Designing a nanobody against a DUF982 domain-containing protein

The target is a DUF982 domain-containing protein from the Rhizobium/Agrobacterium group.

Target sequence: MIRDAVVRVSADLNWNEPVSAVSRGLVLVTINGPAEAFDFLSNEWPARQGLIFEDARKAAMDALQGASRPADARSAFITACEDAGCLVRQIASR

Starting nanobody, numbered sequentially along the chain: QVQLQESGGGLVQAGGSLRLSCAASGRTSSLDIYAWFRQTPGKEREFVAAIDLDDGSTLYADSVKGRLTISRGNAKNTVSLQMNVLKPDDTAVYYCAAGKAGHTIRFGYWGQGTQVTVSS

Computed backbone of the complex, before any changes:
């Protein structure tokens, strides 16, 4: 069941490019990986919890459990945020 | 205490442009992030754009699709929202908000809002 002797912590699963979103409380949140995505979906979600939401929450949990890639969780999270209208686009400073 | 005052709202025809301003007064030295939100009756307030006045970086709601531009204003502690190619769906009360930069940004100060109405 355990894949090797090295147990990865949630920060090791973080995405190279974070995702920004707006919570129900109108807070701008930077989400760095599957753990933070799971927390945001579970506790801060600003919209109805439909099938796209449930798929994103499962993908985040699967990544935390080693059942899927962190990148798959990122893609599912972005799709859920787009559907819910809470996705924020970052533009680099000049 | 910080006070935020919006200006520049009004009635404009679809396809037109409008420039909103927000001026901050009072103890502004701890505020780094200024933002615009908007709200239509019966709906929740939605994020539009934010700017960090220290480094000039900007954030935009995915839904505004490059038609709205946040920038520093002409005066100290002022931000602007340039709105181009306006659509009836842009009709809302636009609120200025301010907060401290960080991993999470909570907006502790809000203006009273300015009405923008876009007619077809």
């Amino acid at each position: 069941m355990i894949r090797d002797a090295v147990v990865r912590v949630s920060a090791d699963l973080n995405w190279n490019e974070p995702v920004s979103a707006v919570s129900r409380g109108l807070v701008l949140v930077t989400i760095n990986g599957p753990a933070e995505a799971f927390d945001f979906l579970s506790n801060e979600w600003p919209a109805r919890q439909g099938l796209i939401f449930e798929d994103a929450r499962k993908a985040a949990m699967d990544a935390l459990q080693g059942a899927s890639r962190p990148a798959d969780a990122r893609s599912a999270f972005i799709t859920a945020c787009e559907d819910a209208g809470c996705l924020v686009r970052q533009i680099a400073s000049r | 205490q910080v006070q935020l005052q919006e200006s520049g709202g009004g009635l404009v025809q679809a396809g037109g442009s409008l420039r909103l301003s927000c001026a901050a007064s009072g103890r502004t030295s701890s505020l780094d992030i200024y933002a615009w939100f908007r709200q239509t009756p019966g709906k929740e307030r939605e994020f539009v754009a934010a700017i960090d006045l220290d480094d000039g970086s900007t954030l935009y709601a995915d839904s505004v699709k490059g038609r709205l531009t946040i920038s520093r204003g002409n005066a100290k502690n002022t931000v602007s929202l340039q709105m181009n190619v306006l659509k009836p769906d842009d009709t809302a009360v636009y609120y200025c908000a301010a907060g401290k930069a960080g991993h999470t940004i909570r907006f502790g100060y809000w203006g009273q809002g300015t009405q923008v109405t876009v007619s077809s």

The structures and binding effects described here, however plausible, are computed predictions and have not been measured.

1. Does binding survive the swaps H103T and R106A intact? No, it is predicted to weaken, so the starting nanobody remains the working design. In the binder's CDR3 loop, His103 lies against target Thr30 and hydrogen-bonds to its backbone through both main chain and side chain, while Arg106 rests on target Val27. Shorter side chains may give up some of this contact, but the variant cannot be placed reliably on the target, so the cause is uncertain.

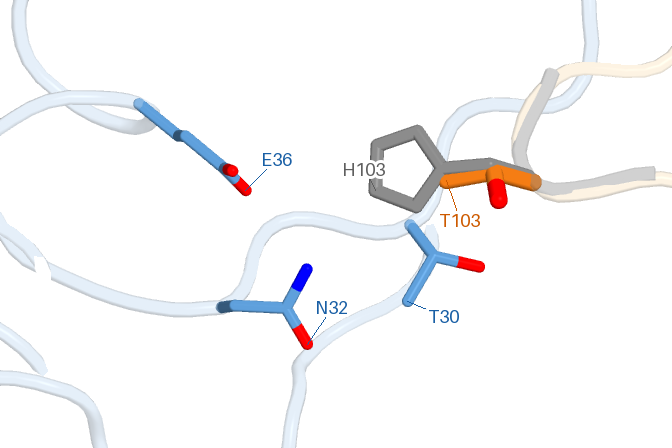
H103T near target Thr30, Asn32 and Glu36, with the old side chain in gray, the new one in orange and target residues in blue. Each close-up shows one of several predicted models, with close polar atoms joined by dashes; some don't hold up in repeat predictions, and the text doesn't count them.

2. Should the pair I105F and R106M be avoided? Yes, predicted binding drops sharply, and neither swap is kept. In CDR3, Ile105 shares a backbone hydrogen bond with target Leu28 and packs against it, next to the contact between binder Arg106 and target Val27. Phenylalanine is also hydrophobic, but its ring may be too bulky here. No dependable model of the complex emerges, and either swap could be responsible.

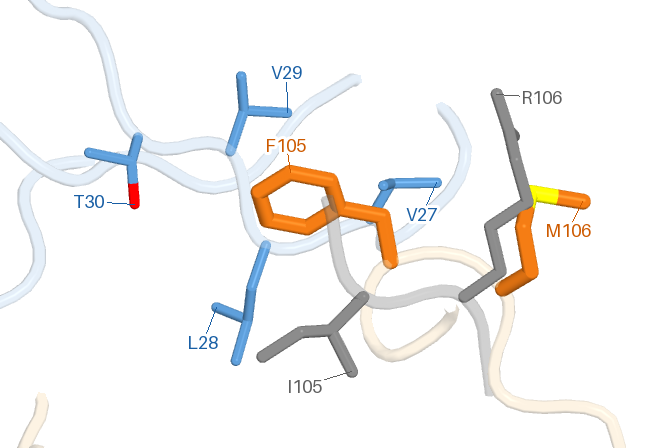
I105F and R106M, with the variant laid onto the earlier design's pose beside target Val27, Leu28, Val29 and Thr30.

3. In what direction, if any, would S57G and L59I move binding? Downward, by prediction, leaving the working design as it is. Both sit in CDR2, where Ser57 only grazes target Ser93 and Leu59 nestles among target Leu28, Val88 and Gln90. Glycine could loosen the loop, and isoleucine, which branches closer to the backbone than leucine, could fit differently. The variant's placement is too uncertain to support either idea.

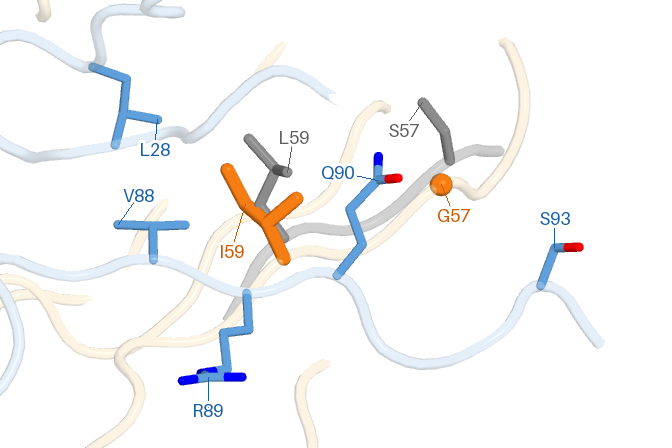
L59I and S57G with target Leu28, Val88, Arg89, Gln90 and Ser93.

4. Is the variant with S57A and H103Y predicted to be the better binder? No, it is predicted to be worse and is set aside. Binder Ala57 brushes target Ser93 just as serine does. Binder Tyr103 leans on target Glu36, but gives up histidine's packing and hydrogen bonds with target Thr30. That loss is the likelier explanation, although the two swaps are not tested separately.

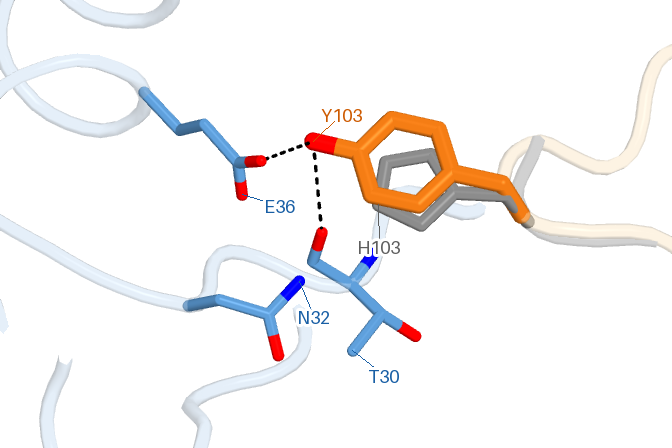
H103Y with target Thr30, Asn32 and Glu36.

5. Do T104I and R106W weaken or strengthen binding? They are predicted to weaken it greatly, and both are dropped. In the working design, Thr104 and Arg106 of CDR3 each touch target Val27. More hydrophobic side chains might seem to suit a valine, yet this variant finds no convincing position on the target. Crowding by the large tryptophan is one possibility, but there are no reliable contacts to confirm it.

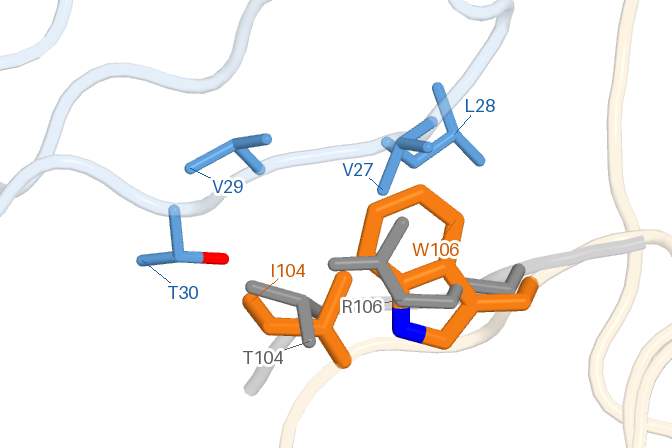
T104I and R106W, with the variant laid onto the earlier design's pose beside target Val27, Leu28, Val29 and Thr30.

6. Following G56R and I105H, how does the binder compare with the working design? It is predicted to bind far worse and is discarded. Gly56 in CDR2 makes only glancing contact with target Ser93, whereas binder Ile105 sits against target Leu28. A polar histidine ring is plausibly a poor partner for leucine, and replacing glycine may strain CDR2. With the bound arrangement unresolved, both remain inferences.

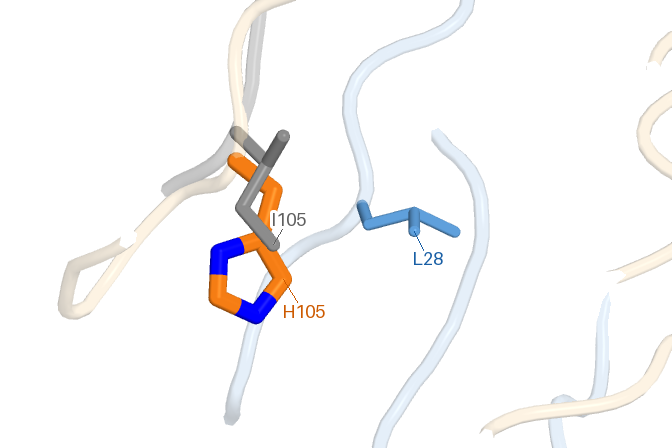
I105H with target Leu28.

7. Does binding survive T104R intact? Yes, and it is predicted to improve, so this variant becomes the working design. Binder Thr104 contacts only target Val27. Arg104 keeps that contact, extends along target Val29 and forms a salt bridge with target Glu44. As the only swap, it earns the credit. Arginine probably suits this site because its hydrocarbon stem can lie across the valines while its positive tip reaches the glutamate.

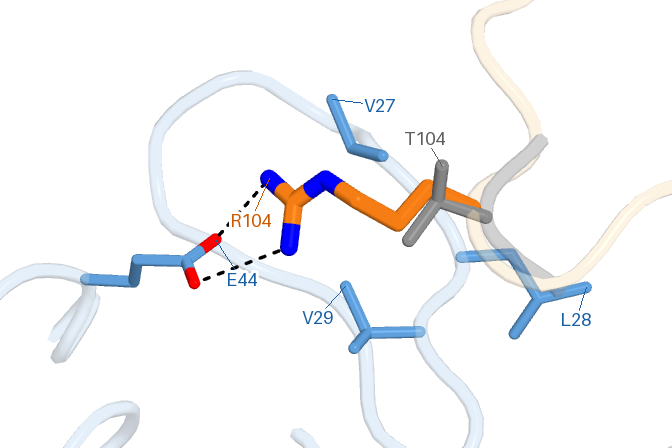
T104R with target Val27, Leu28, Val29 and Glu44.

8. Should G56Y together with I105F be avoided? Yes, computed binding falls steeply, and the working design stands. Binder Gly56 now has no consistent contact with the target, while Ile105 still bonds to and packs against target Leu28. The variant's own contacts cannot be assigned with confidence. Phenylalanine at 105 has now accompanied a large loss with two different partner swaps, which suggests, without proving, that a ring fits poorly there.

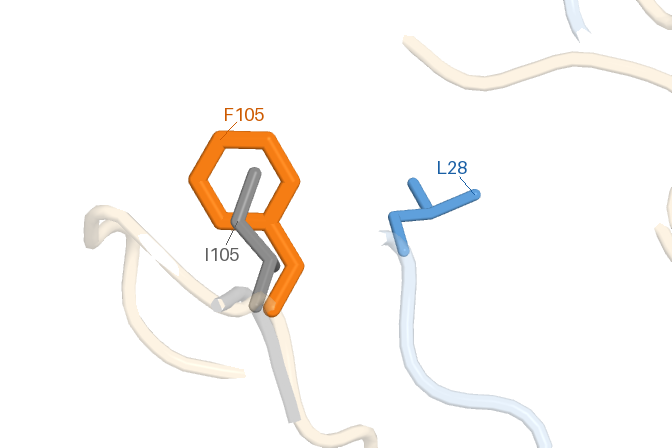
I105F with target Leu28.

9. In what direction, if any, would S57I and I105V move binding? Upward, by prediction, and both swaps join T104R in the working design. Binder Ser57 has no lasting target contact at this stage, but Ile57 packs against target Gln90. Binder Val105, a carbon smaller than isoleucine, preserves both the backbone hydrogen bond and the packing with target Leu28. The added CDR2 contact is a plausible source of the gain, though a neater fit at 105 could also contribute.

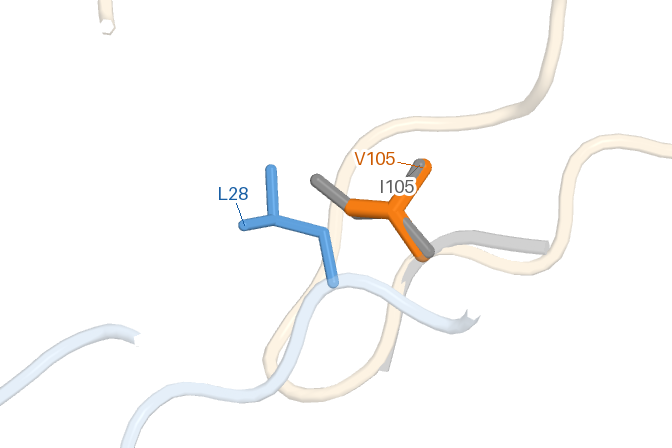
I105V with target Leu28.

10. Is the variant with I57R and R104L predicted to be the better binder? No, it is predicted to be far worse and is not kept. The binder loses the contact of Ile57 with target Gln90 and the hold of Arg104 on target Val27, Val29 and Glu44. It docks differently, with Arg57 against target Gly25 and Leu104 among target Ala21, Ser23, Phe40 and Cys86. Leucine cannot form the salt bridge, and the new packing apparently fails to make up for what is lost.

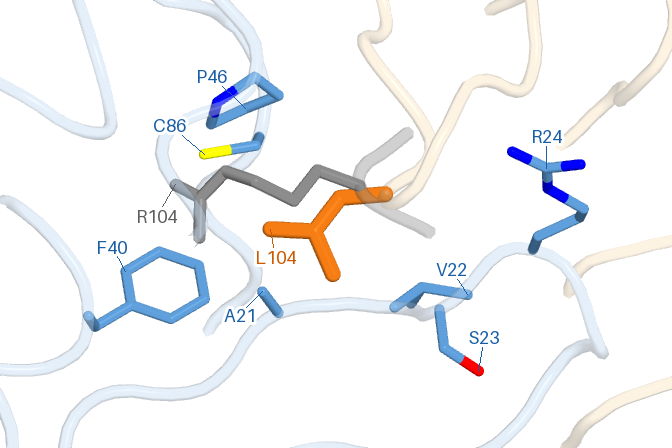
R104L, with the old binder laid onto the new pose beside target Ala21, Val22, Ser23, Arg24, Phe40, Pro46 and Cys86.

11. Do H103N and V105Q weaken or strengthen binding? They weaken it severely in the prediction, so neither is carried forward. Binder Asn103 retains the main-chain hydrogen bond to target Thr30 but loses histidine's side-chain bond and packing. Binder Gln105 still bonds to and touches target Leu28, which also gains a contact from framework Phe47. These modest changes do not fully explain so large a drop. One likely cost is holding a polar amide against a hydrophobic leucine.

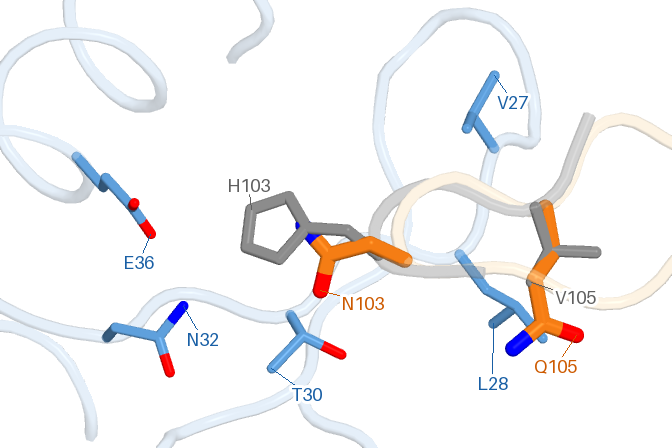
H103N and V105Q with target Val27, Leu28, Thr30, Asn32 and Glu36.

12. Following I57L and T58M, how does the binder compare with the working design? It is expected to bind comparably, and the working design is unchanged. In CDR2, Leu57 meets target Gln90 as isoleucine does. Binder Met58 keeps the main-chain hydrogen bond with target Ile91 and trades threonine's side-chain bond to that residue for packing. Both positions seem to tolerate some variation, although opposing effects could be cancelling.

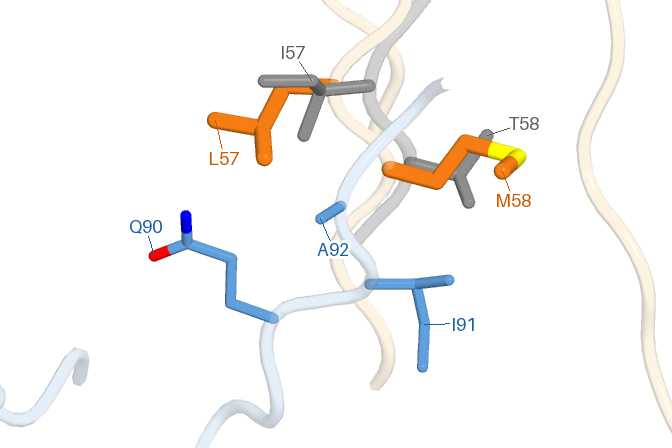
T58M and I57L with target Gln90, Ile91 and Ala92.

13. Does binding survive G102K and R104T intact? No, it is predicted to weaken greatly, and the variant is dropped. Neither glycine nor lysine at CDR3 position 102 holds a contact with the target. Returning binder position 104 to threonine leaves only the contact with target Val27, removing the packing on Val29 and the salt bridge to Glu44. This reverses the gain of variant 7 and probably explains much of the loss, though Lys102 may also disturb the loop.

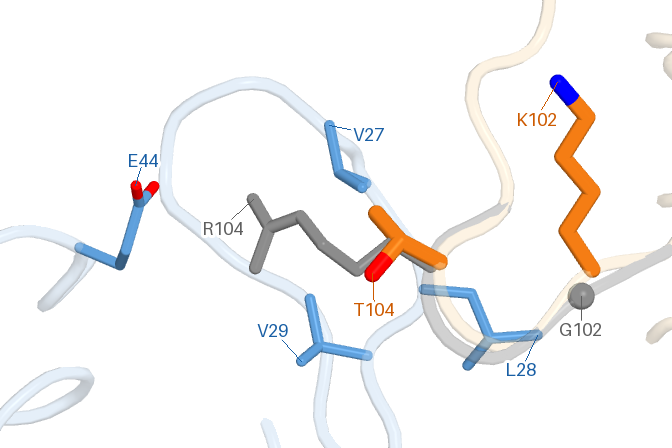
R104T and G102K with target Val27, Leu28, Val29 and Glu44.

14. Should the pair H103L and F107Y be avoided? Yes, modelled binding drops, and neither CDR3 swap is kept. Leu103 maintains the main-chain bond and packing with target Thr30, but its side chain cannot form histidine's hydrogen bond. Binder Phe107 packs against target Leu28, whereas Tyr107 only skims target Leu26 and Leu28, perhaps because its hydroxyl is ill suited to this hydrophobic patch. Either loss could account for the result.

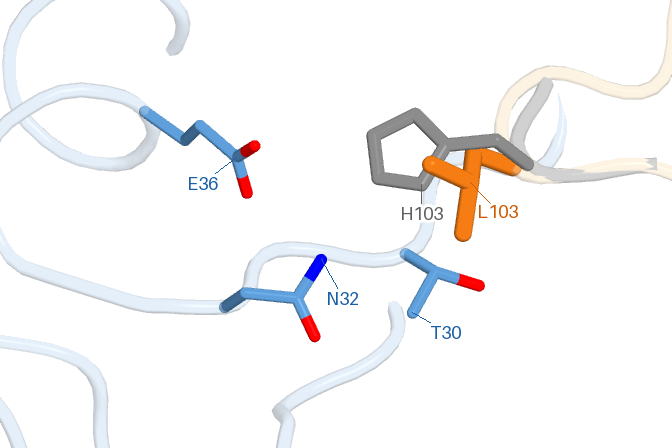
H103L with target Thr30, Asn32 and Glu36.

15. In what direction, if any, would T58W and L59I move binding? Downward, by prediction, so the working design stays. Binder Trp58 keeps the main-chain bond to target Ile91 and reaches target Ser93, but lacks threonine's side-chain bond. Binder Ile59 retains contact with target Val88 and Gln90 and adds Leu28. The contacts do not explain the decline, since variant 12 loses the same bond at no apparent cost. L59I also appears in variant 3, which casts suspicion on it without isolating it.

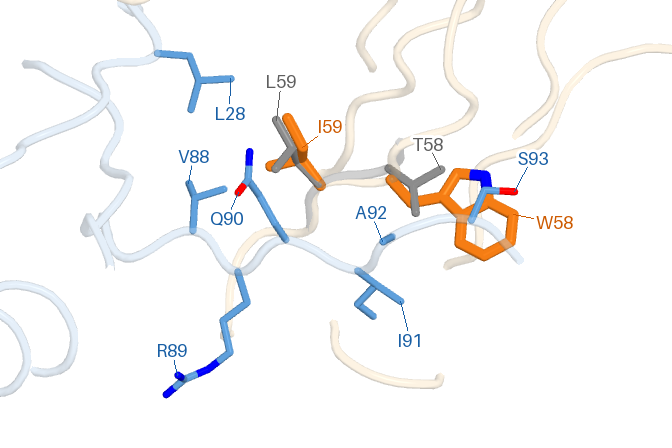
L59I and T58W with target Leu28 and the stretch from Val88 to Ser93.

16. Is the variant with I33M and H103K predicted to be the better binder? Yes, it is predicted to be better, and both swaps enter the working design. Position 33 in CDR1 has no stable target contact before or after. Binder Lys103 gives up histidine's packing on target Thr30, but preserves the main-chain and side-chain hydrogen bonds to its backbone and adds a salt bridge with target Glu36. That charge pairing is the likely benefit, though an indirect effect of Met33 cannot be excluded.

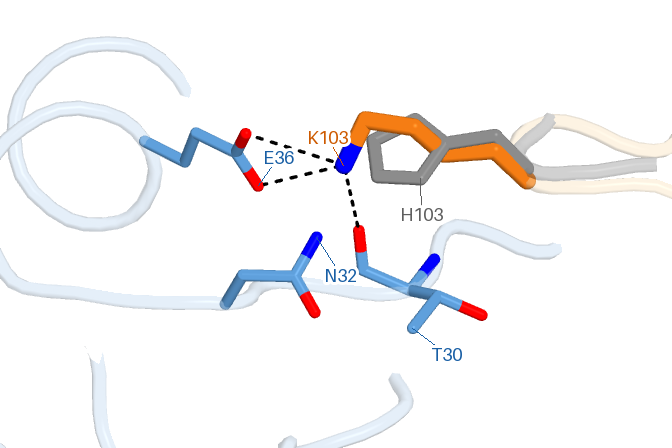
H103K with target Thr30, Asn32 and Glu36.

The best design overall is variant 16, which carries I33M, S57I, H103K, T104R and I105V and is predicted to bind far better than the starting nanobody.

Final sequence: QVQLQESGGGLVQAGGSLRLSCAASGRTSSLDMYAWFRQTPGKEREFVAAIDLDDGITLYADSVKGRLTISRGNAKNTVSLQMNVLKPDDTAVYYCAAGKAGKRVRFGYWGQGTQVTVSS

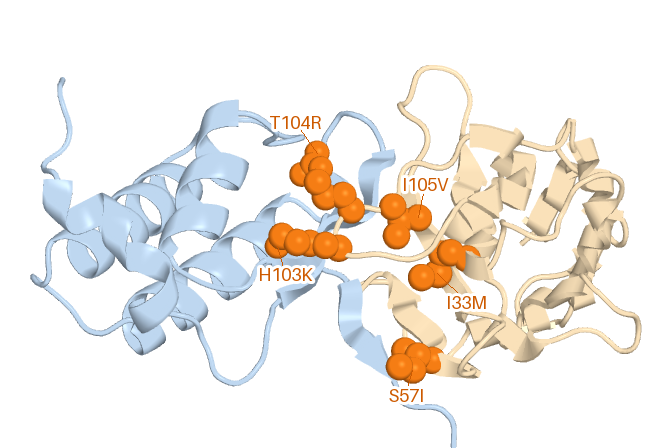
The whole final complex, with the target in pale blue, the binder in pale orange and the side chains that differ from the start as orange spheres.

The predictions favor a binder that makes backbone hydrogen bonds with two stretches of this target. CDR3 positions 103 and 105 pair with target Thr30 and Leu28, while binder Thr58, Tyr60 and Asp62 pair with target Ile91, Arg89 and Leu87. Around them, framework Phe37, Arg45 and Trp110 cover target Leu26, and Phe47 meets target Val22 and Val88, although no variant tests the framework residues.

In CDR3, the predictions favor long, positively charged side chains at 103 and 104. Arginine at 104, reaching target Glu44, has the most direct support. Lysine at 103 appears to suit target Glu36 while still bonding to Thr30. Elsewhere the preference is for nonpolar packing: valine or isoleucine at 105 and phenylalanine at 107 against target Leu28, isoleucine or leucine at 57 against target Gln90, and leucine at 59 against target Val88 and Gln90.

The predictions disfavor rings or polar side chains at binder position 105, losing Arg104, and residues at 103 that give up the side-chain bond to target Thr30. Replacing binder Gly56, Leu59 or Arg106 also accompanies weaker predicted binding each time. These warnings come from paired swaps, so they apply most firmly to the combinations tried.